The target is RsbW, a serine/threonine-protein kinase from Saccharopolyspora, possibly represented here by a single domain. The site lies mostly across its strands and takes in an adjoining loop. The binder is a nanobody.

Target: MTEGAAASPEESTVVEIRIAARPGQLPVLRAVVGDLAMRSDFDVDAIADLRLAVEEACASLVQLAQPGSWLSCQLSSDAVQFAMTAEVESADGAGPRTDTFSWRVLTALADKVSTEVVAVHPGSDHLVRIELIKTRTVGP

Starting nanobody: DVQLQESGGGLVQAGGSLRLSCAASGSTFIIRDMGWWRQAPGKEREFVARILLSGRTYLADSVKGRFTISIDSAENTLALQMNRLKPEDTAVYYCFAHFFEGYWGQGTQVTVSS

In silico complex, binder last:
């Protein structure tokens, strides 16, 4: 089944946000997530799950971020799914712990979640990334 | 499913320039983590350049100052500008993109004659 072949570019929305990697900035992301998911006809429960999932993911990244650095985030939504990619610069290359309650909550709220520590070449800073997808339930 | 198609390869004399392009299709998302890797005959595939979501770019030491990577923010199209080419740049150049998993193009041949 070719899931991507049915998507319509006219219904896709992409928002790219860069905010300070600080907890006080996360409400901005929650607001954008809520609006974007609503415009893509996600139901109320799915919107609540997405807002919490994005907050859990980004809070984990903010805790790992170098002081004074940025959280870079792409949010996108279409007729099929909502997706987020978020990343921070990390001082020591540590990724989010995946054996925590917070991680279990995140994986329960989204349909697909991954994390990666990206070291592009020797001597580079590390980027820590979380990606998630929530598939829209197709209704009548 | 993401599909990548490279273009712009060919034969060029040492000191010349080429511009490679990579178009991504099959996704409604704009993929920002993209790059170029290359493989010479009998050698392992090696990193050339990568651009990430933040817009930061990374280049292999062997190509710094000669190659420039860029992405069109609206079109999901990756480019590699290759200047002052050397015979050791001869390789098949592969487009790479990442979204949950890595995707590779079929490759485009670059041949640099002395």
């Amino acid at each position: 089944m070719t899931e991507g072949a049915a998507a319509s570019p006219e219904e896709s929305t992409v928002v790219e946000i860069r905010i300070a990697a600080r907890p006080g900035q996360l409400p901005v992301l929650r607001a954008v997530v809520g609006d974007l998911a609503m415009r893509s006809d996600f139901d109320v429960d799915a919107i609540a799950d997405l807002r919490l999932a994005v907050e859990e993911a980004c809070a984990s990244l903010v805790q790992l971020a170098q002081p004074g650095s940025w959280l870079s985030c792409q949010l996108s939504s279409d007729a099929v799914q909502f997706a987020m990619t978020a990343e921070v610069e990390s001082a020591d290359g540590a990724g989010p712990r995946t054996d925590t309650f917070s991680w279990r909550v995140l994986t329960a709220l989204a349909d697909k979640v991954s994390t990666e520590v990206v070291a592009v070449h020797p001597g580079s800073d590390h980027l820590v990334r979380i990606e998630l997808i929530k598939t829209r339930t197709v209704g009548p | 499913d993401v599909q990548l198609q490279e273009s712009g390869g060919g034969l060029v004399q040492a000191g010349g320039s080429l511009r490679l392009s990579c178009a991504a299709s099959g996704s409604t998302f704009i993929i920002r983590d993209m790059g170029w890797w290359r493989q010479a005959p009998g050698k392992e595939r090696e990193f050339v350049a990568r651009i990430l979501l933040s817009g930061r770019t990374y280049l292999a030491d062997s190509v710094k100052g000669r190659f420039t990577i860029s992405i069109d923010s609206a079109e999901n199209t990756l480019a590699l500008q290759m200047n002052r080419l050397k015979p050791e740049d001869t390789a098949v150049y592969y487009c790479f993109a990442h979204f949950f998993e890595g995707y590779w193009g079929q490759g485009t041949q670059v041949t640099v004659s002395s």

Every structure and outcome here reflects a model's prediction of the interface, not a laboratory measurement. Numbering is sequential along each chain, rather than by antibody convention. All substitutions are in the binder, and each mutant is built on and compared with the best design so far, the baseline.

Q: In CDR2, R56 forms a salt bridge with target E89, and Y58 rests on target V120 and H121. With R56->Y and Y58->H, is predicted binding tighter, looser or the same?

A: Much looser. Y56 lies against V120, H58 hardly reaches it, and the pose shifts, costing CDR1 several contacts. Losing both the charge pair and the tyrosine packing probably unsettles the loop.

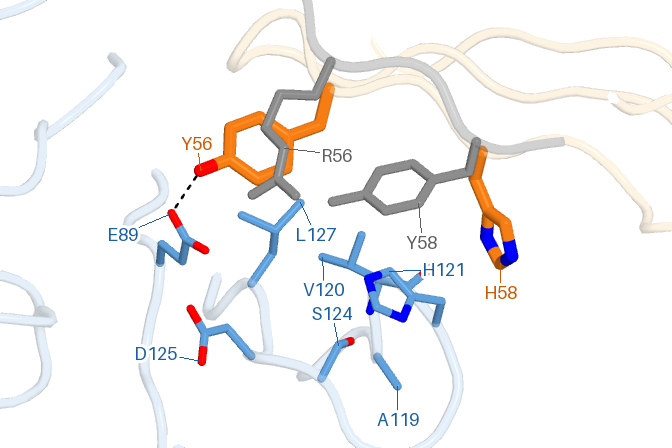
R56->Y and Y58->H near target E89, V120 and H121, with old side chains gray, new ones orange and target residues blue. Here and below, any dashes link polar atoms that lie close in one sampled model; the text follows the consensus of the predictions, so the two can differ.

Q: S54 in CDR2 hydrogen-bonds to target E87 through the backbone. Is S54->A predicted to make a better binder?

A: Yes, predicted better, and it becomes the baseline. A54 only grazes target S72, while binder F99 gains packing on target E131. A small, uncharged residue may suit this spot, though the contacts do not clearly explain the gain.

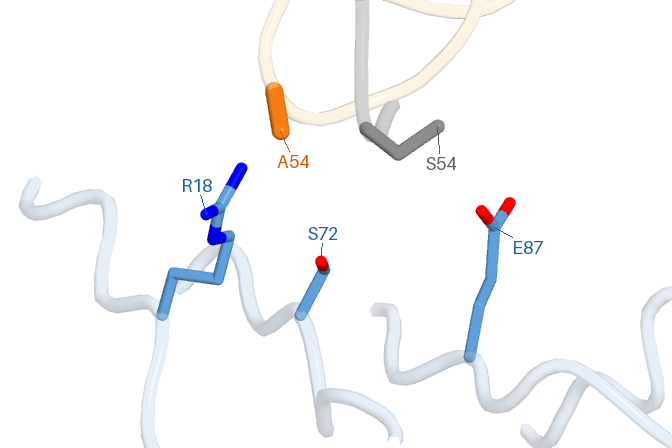
S54->A beside target R18, S72 and E87.

Q: R56 now just brushes target E89, and F99 in CDR3 lies on target E131 and I133. How do R56->L and F99->R change predicted affinity?

A: They probably lower it greatly. L56 scarcely meets target R18, R99 finds no lasting partner, and binder F29 leaves target Q81. Arginine could in principle pair with E131, but seems a poor replacement for a ring against I133. Either substitution may contribute.

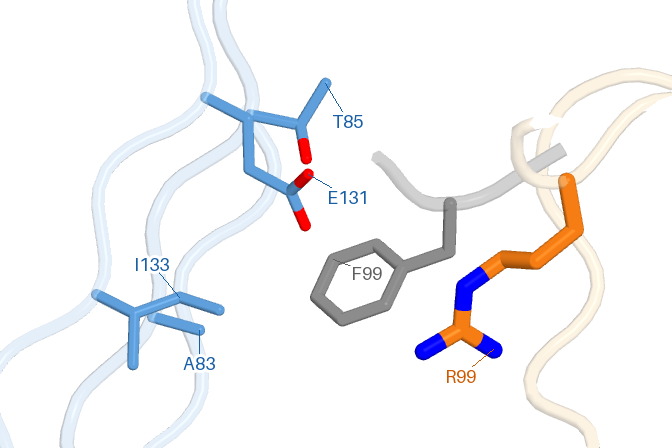
F99->R near target E131 and I133.

Q: R50 in CDR2 sits close to target R129, another positive charge. Does R50->Y give tighter, looser or unchanged modelled binding?

A: Far looser, and the binder cannot be placed reliably. Removing an apparent repulsion does not help, and the contacts leave the reason open.

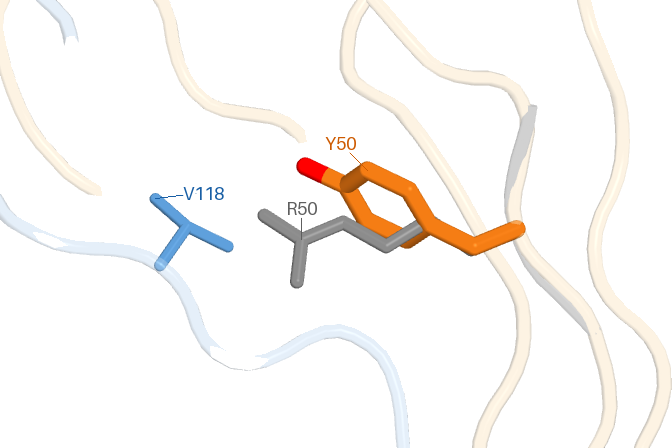
R50->Y near target V118, overlaid on the baseline pose.

Q: F29 in CDR1 covers target S76, Q81 and A83, while L52 in CDR2 meets target L127. Is the mutant with F29->S and L52->M predicted to bind better?

A: No, predicted much worse, with no dependable pose. Hydrophobic packing changes in both loops at once, so the cause cannot be assigned.

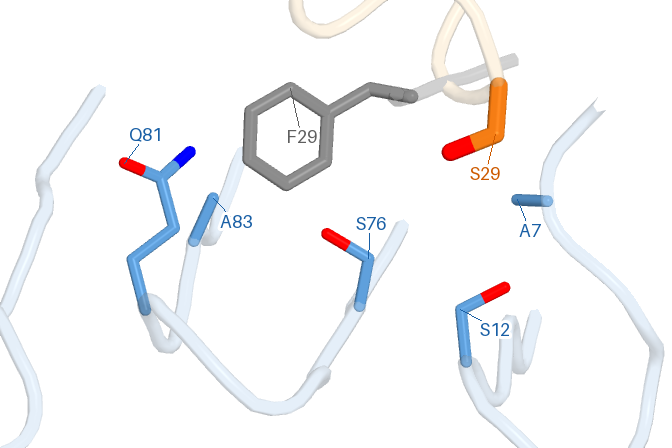
F29->S beside target S76, Q81 and A83.

Q: R32 in CDR1 forms a salt bridge with target E16, and L52 leans on target L127. What do R32->N and L52->F do to expected affinity?

A: They probably raise it, and both enter the baseline. N32 nestles against target Q74 and T85, hydrogen-bonding to Q74, while binder I30 loses its backbone bond to that residue. F52 spreads over target V118, V120 and L127. An amide plausibly suits the polar patch and a broad ring the hydrophobic one, but their contributions are not separated.

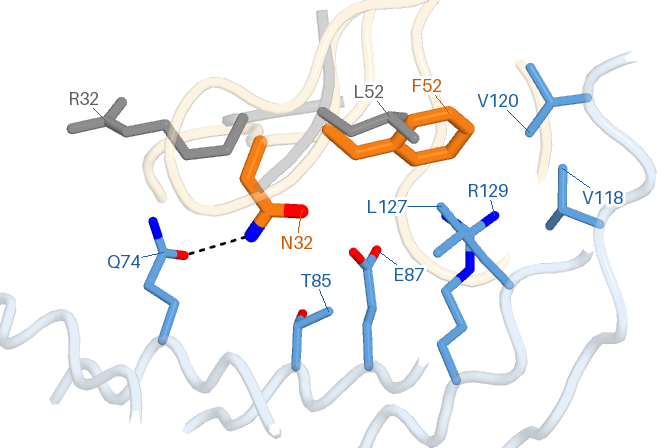
R32->N and L52->F among target Q74, T85, V118, V120 and L127.

Q: F29 still covers target S76, Q81 and A83, and its neighbour I30 rests on target V14. With F29->S and I30->F, is predicted binding tighter, looser or the same?

A: Much looser, and no convincing pose emerges. Moving the ring one position along may disturb how CDR1 sits.

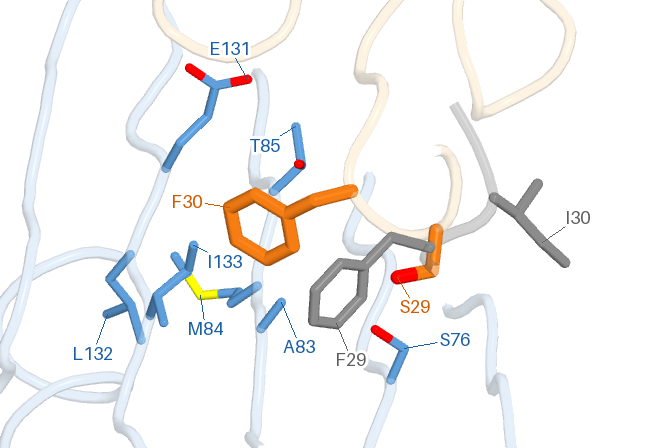
F29->S and I30->F near target S76, A83 and T85, overlaid on the baseline pose.

Q: Is I30->F alone, replacing the isoleucine against target V14, predicted to be better?

A: No, predicted comparable, so the baseline stays. F30 settles on target Q74, apparently an even trade. The previous loss therefore seems to need F29->S, at least alongside F30.

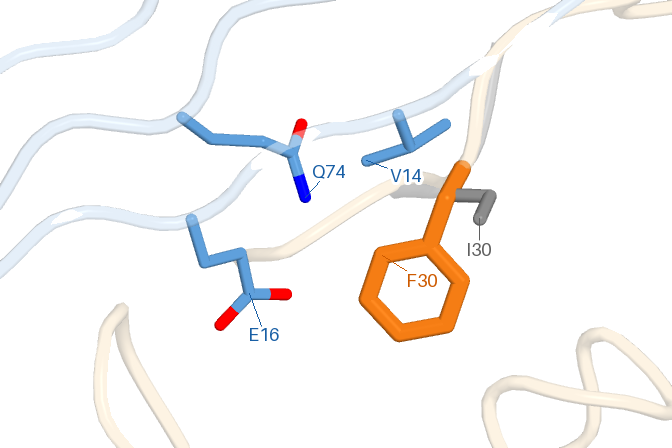
I30->F near target V14, E16 and Q74.

Q: F52 covers target V118, V120 and L127, and L59, also in CDR2, makes a backbone hydrogen bond to target H121. How do F52->R and L59->V affect modelled affinity?

A: They probably reduce it sharply, leaving the pose uncertain. A positive charge on a hydrophobic patch near target R129 is a likely cause, though valine may also distort the backbone.

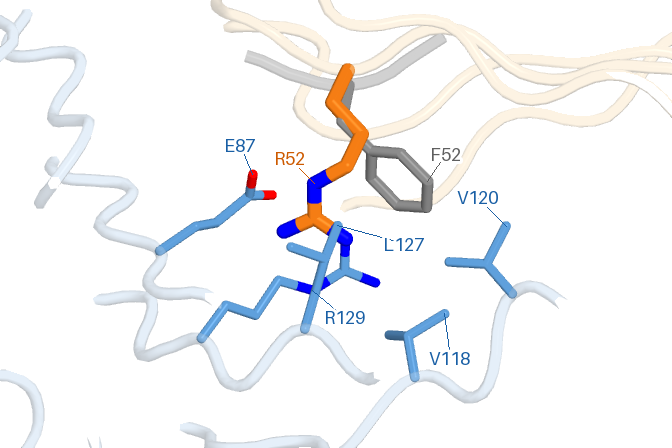
F52->R near target V118, V120, L127 and R129, overlaid on the baseline pose.

Q: F29 lies across target S76, Q81 and A83, whereas I31 in CDR1 has no consistent target contact. Do F29->S and I31->L tighten predicted binding, loosen it or leave it alone?

A: They tighten it, and both join the baseline. S29 skims target Q74, S76, A83 and T85, L31 remains without a stable partner, and binder I30 comes off target V14. These contacts do not explain the gain. Since F29->S also appears in much weaker mutants, its effect may depend on the surrounding loop.

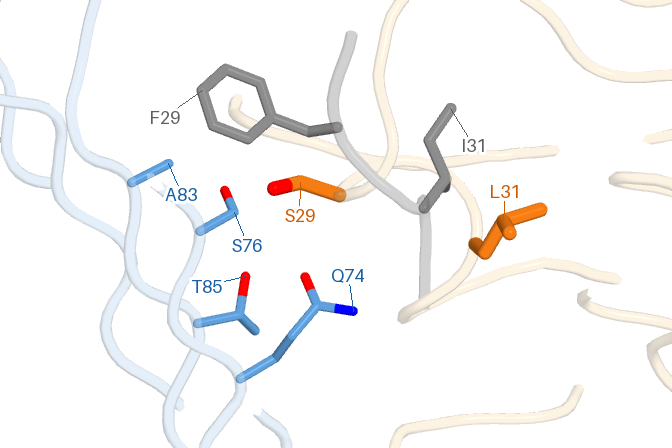
F29->S and I31->L near target Q74, S76, A83 and T85, with the old binder overlaid on the new pose.

Q: T28 in CDR1 rests on target V14, and N32 now hydrogen-bonds to target Q74 and T85. Is the mutant with T28->P and N32->M predicted to be the better binder?

A: No, predicted worse. P28 makes only glancing contact with target S76 and Q81. M32 lies on T85 but lacks the amide for those hydrogen bonds, a plausible cost, and proline may also constrain the loop.

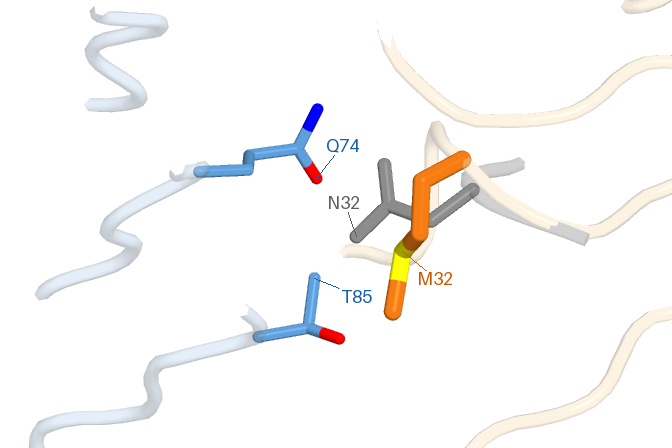
N32->M beside target Q74 and T85.

Q: L59 lightly touches target H121, and F99 lies on target E131 and I133. How do L59->Y and F99->L change expected affinity?

A: They probably lower it greatly. Y59 holds no contact, and L99 only brushes E131. Binder S29 gains a hydrogen bond to target Q81 and binder I30 returns to target V14, but these apparently cannot offset the losses, notably the ring on I133.

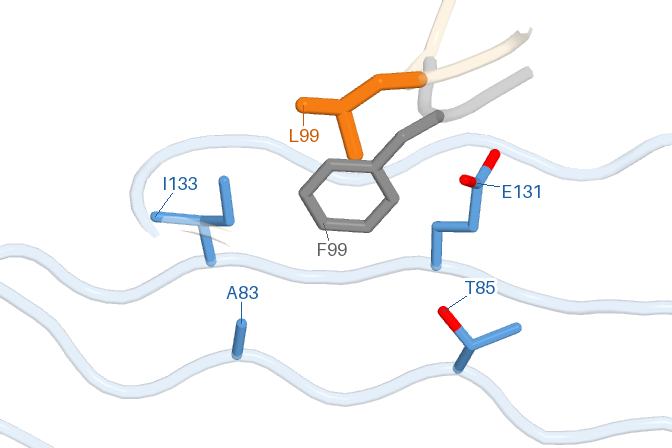
F99->L near target E131 and I133.

Q: T28 meets target V14, and N32 bonds to target Q74 and T85. With T28->P and N32->Q, is modelled binding tighter, looser or the same?

A: Looser. P28 keeps the V14 contact, and Q32 bonds to Q74 but loses T85. The shorter asparagine may fit both partners better, although the proline shared by both mutants at these positions could equally be responsible.

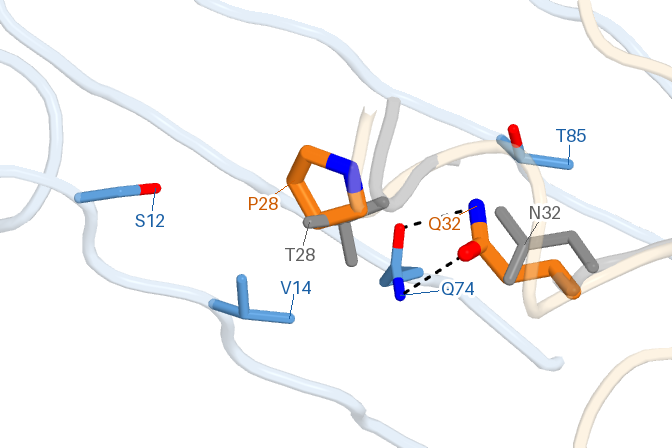
T28->P and N32->Q near target V14, Q74 and T85.

Q: R50 remains near target R129. L53 in CDR2 sits on target S72, C73, Q74, T85 and E87, with a backbone hydrogen bond to E87. Are R50->K and L53->F predicted to improve binding?

A: No, predicted far worse. K50 barely reaches target V118, and F53 keeps the packing but not the backbone bond. Binder N32 trades target Q74 for E131, and binder H98 loses its hydrogen bond to R129, though S29 and I30 gain contacts. The bulkier ring may displace its neighbours, or R50 may have a role lysine cannot fill.

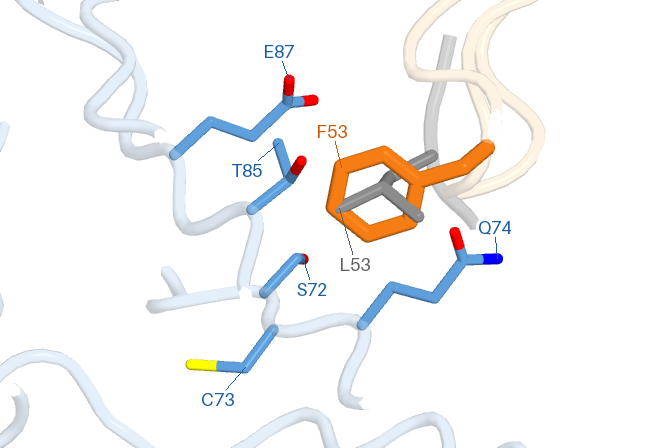
L53->F against target S72, C73, Q74, T85 and E87.

Q: Y58 rests on the target loop at V120 and H121. What does Y58->D do to predicted affinity?

A: It probably lowers it steeply, and no trustworthy pose remains. A short, charged side chain presumably cannot cover the loop as tyrosine does, consistent with the sparse contact histidine makes here.

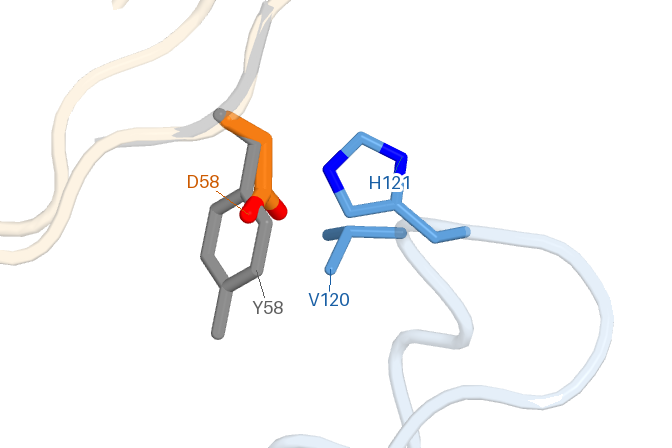
Y58->D near target V120 and H121, overlaid on the baseline pose.

Q: S29 skims target Q74, S76, A83 and T85, while F52 covers target V118, V120 and L127. Do S29->L and F52->A make computed binding tighter, looser or the same?

A: Much looser, with the binder's placement in doubt. Alanine probably leaves the hydrophobic patch uncovered, though L29 may contribute too.

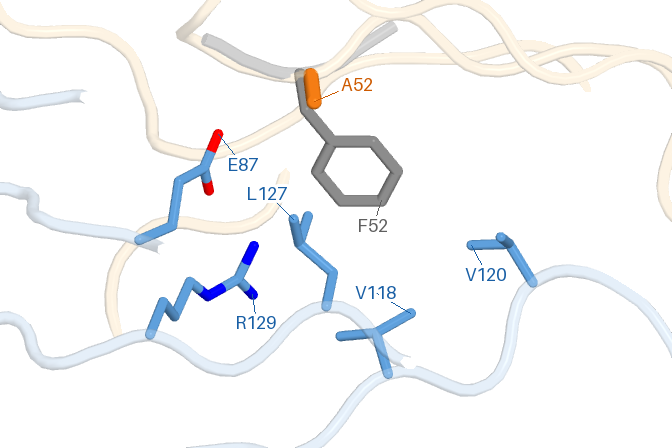
F52->A near target V118, V120 and L127, overlaid on the baseline pose.

Q: A54 grazes target S72 and lies near target E87. Is A54->D predicted to be the better binder?

A: No, predicted far worse, without a reliable pose. Aspartate probably repels E87, which would explain why uncharged serine and alanine both fare better.

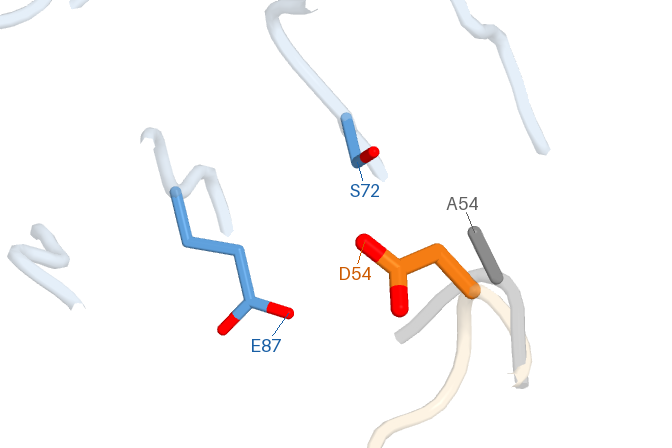
A54->D beside target S72 and E87, overlaid on the baseline pose.

The best design carries F29->S, I31->L, R32->N, L52->F and S54->A. It is predicted to bind far better than the starting nanobody, with a confidently modelled interface.

Final nanobody: DVQLQESGGGLVQAGGSLRLSCAASGSTSILNDMGWWRQAPGKEREFVARIFLAGRTYLADSVKGRFTISIDSAENTLALQMNRLKPEDTAVYYCFAHFFEGYWGQGTQVTVSS

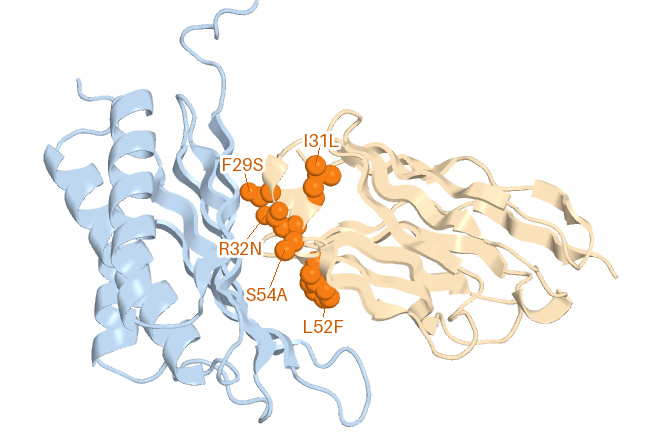
The final complex, with the target pale blue, the binder pale orange and side chains that differ from the start as orange spheres.

The predictions favor aromatic rings at binder F52 over target V118, V120 and L127, at Y58 against the V120 and H121 loop, and at F99 on E131 and I133. Binder F100, never varied, covers target K112 to S114 and E131 to I133. Beside target Q74, T85 and E87, they favor a short amide at binder position 32, leucine at 53 and a small, uncharged residue at 54.

The polar framework of this interface pairs binder R56 with target E89, binder D33 with target R129, and binder H98 with target E116 and R129. Binder R50 appears worth keeping despite the like charge nearby, and S29 is favored only in company with L31.

The clearest changes to avoid are aspartate at binder position 54 or 58 and tyrosine at 50, each tested alone. Replacing F52, R56 or F99, enlarging L53, or putting proline at 28 also looks unfavorable, though that evidence comes from paired substitutions.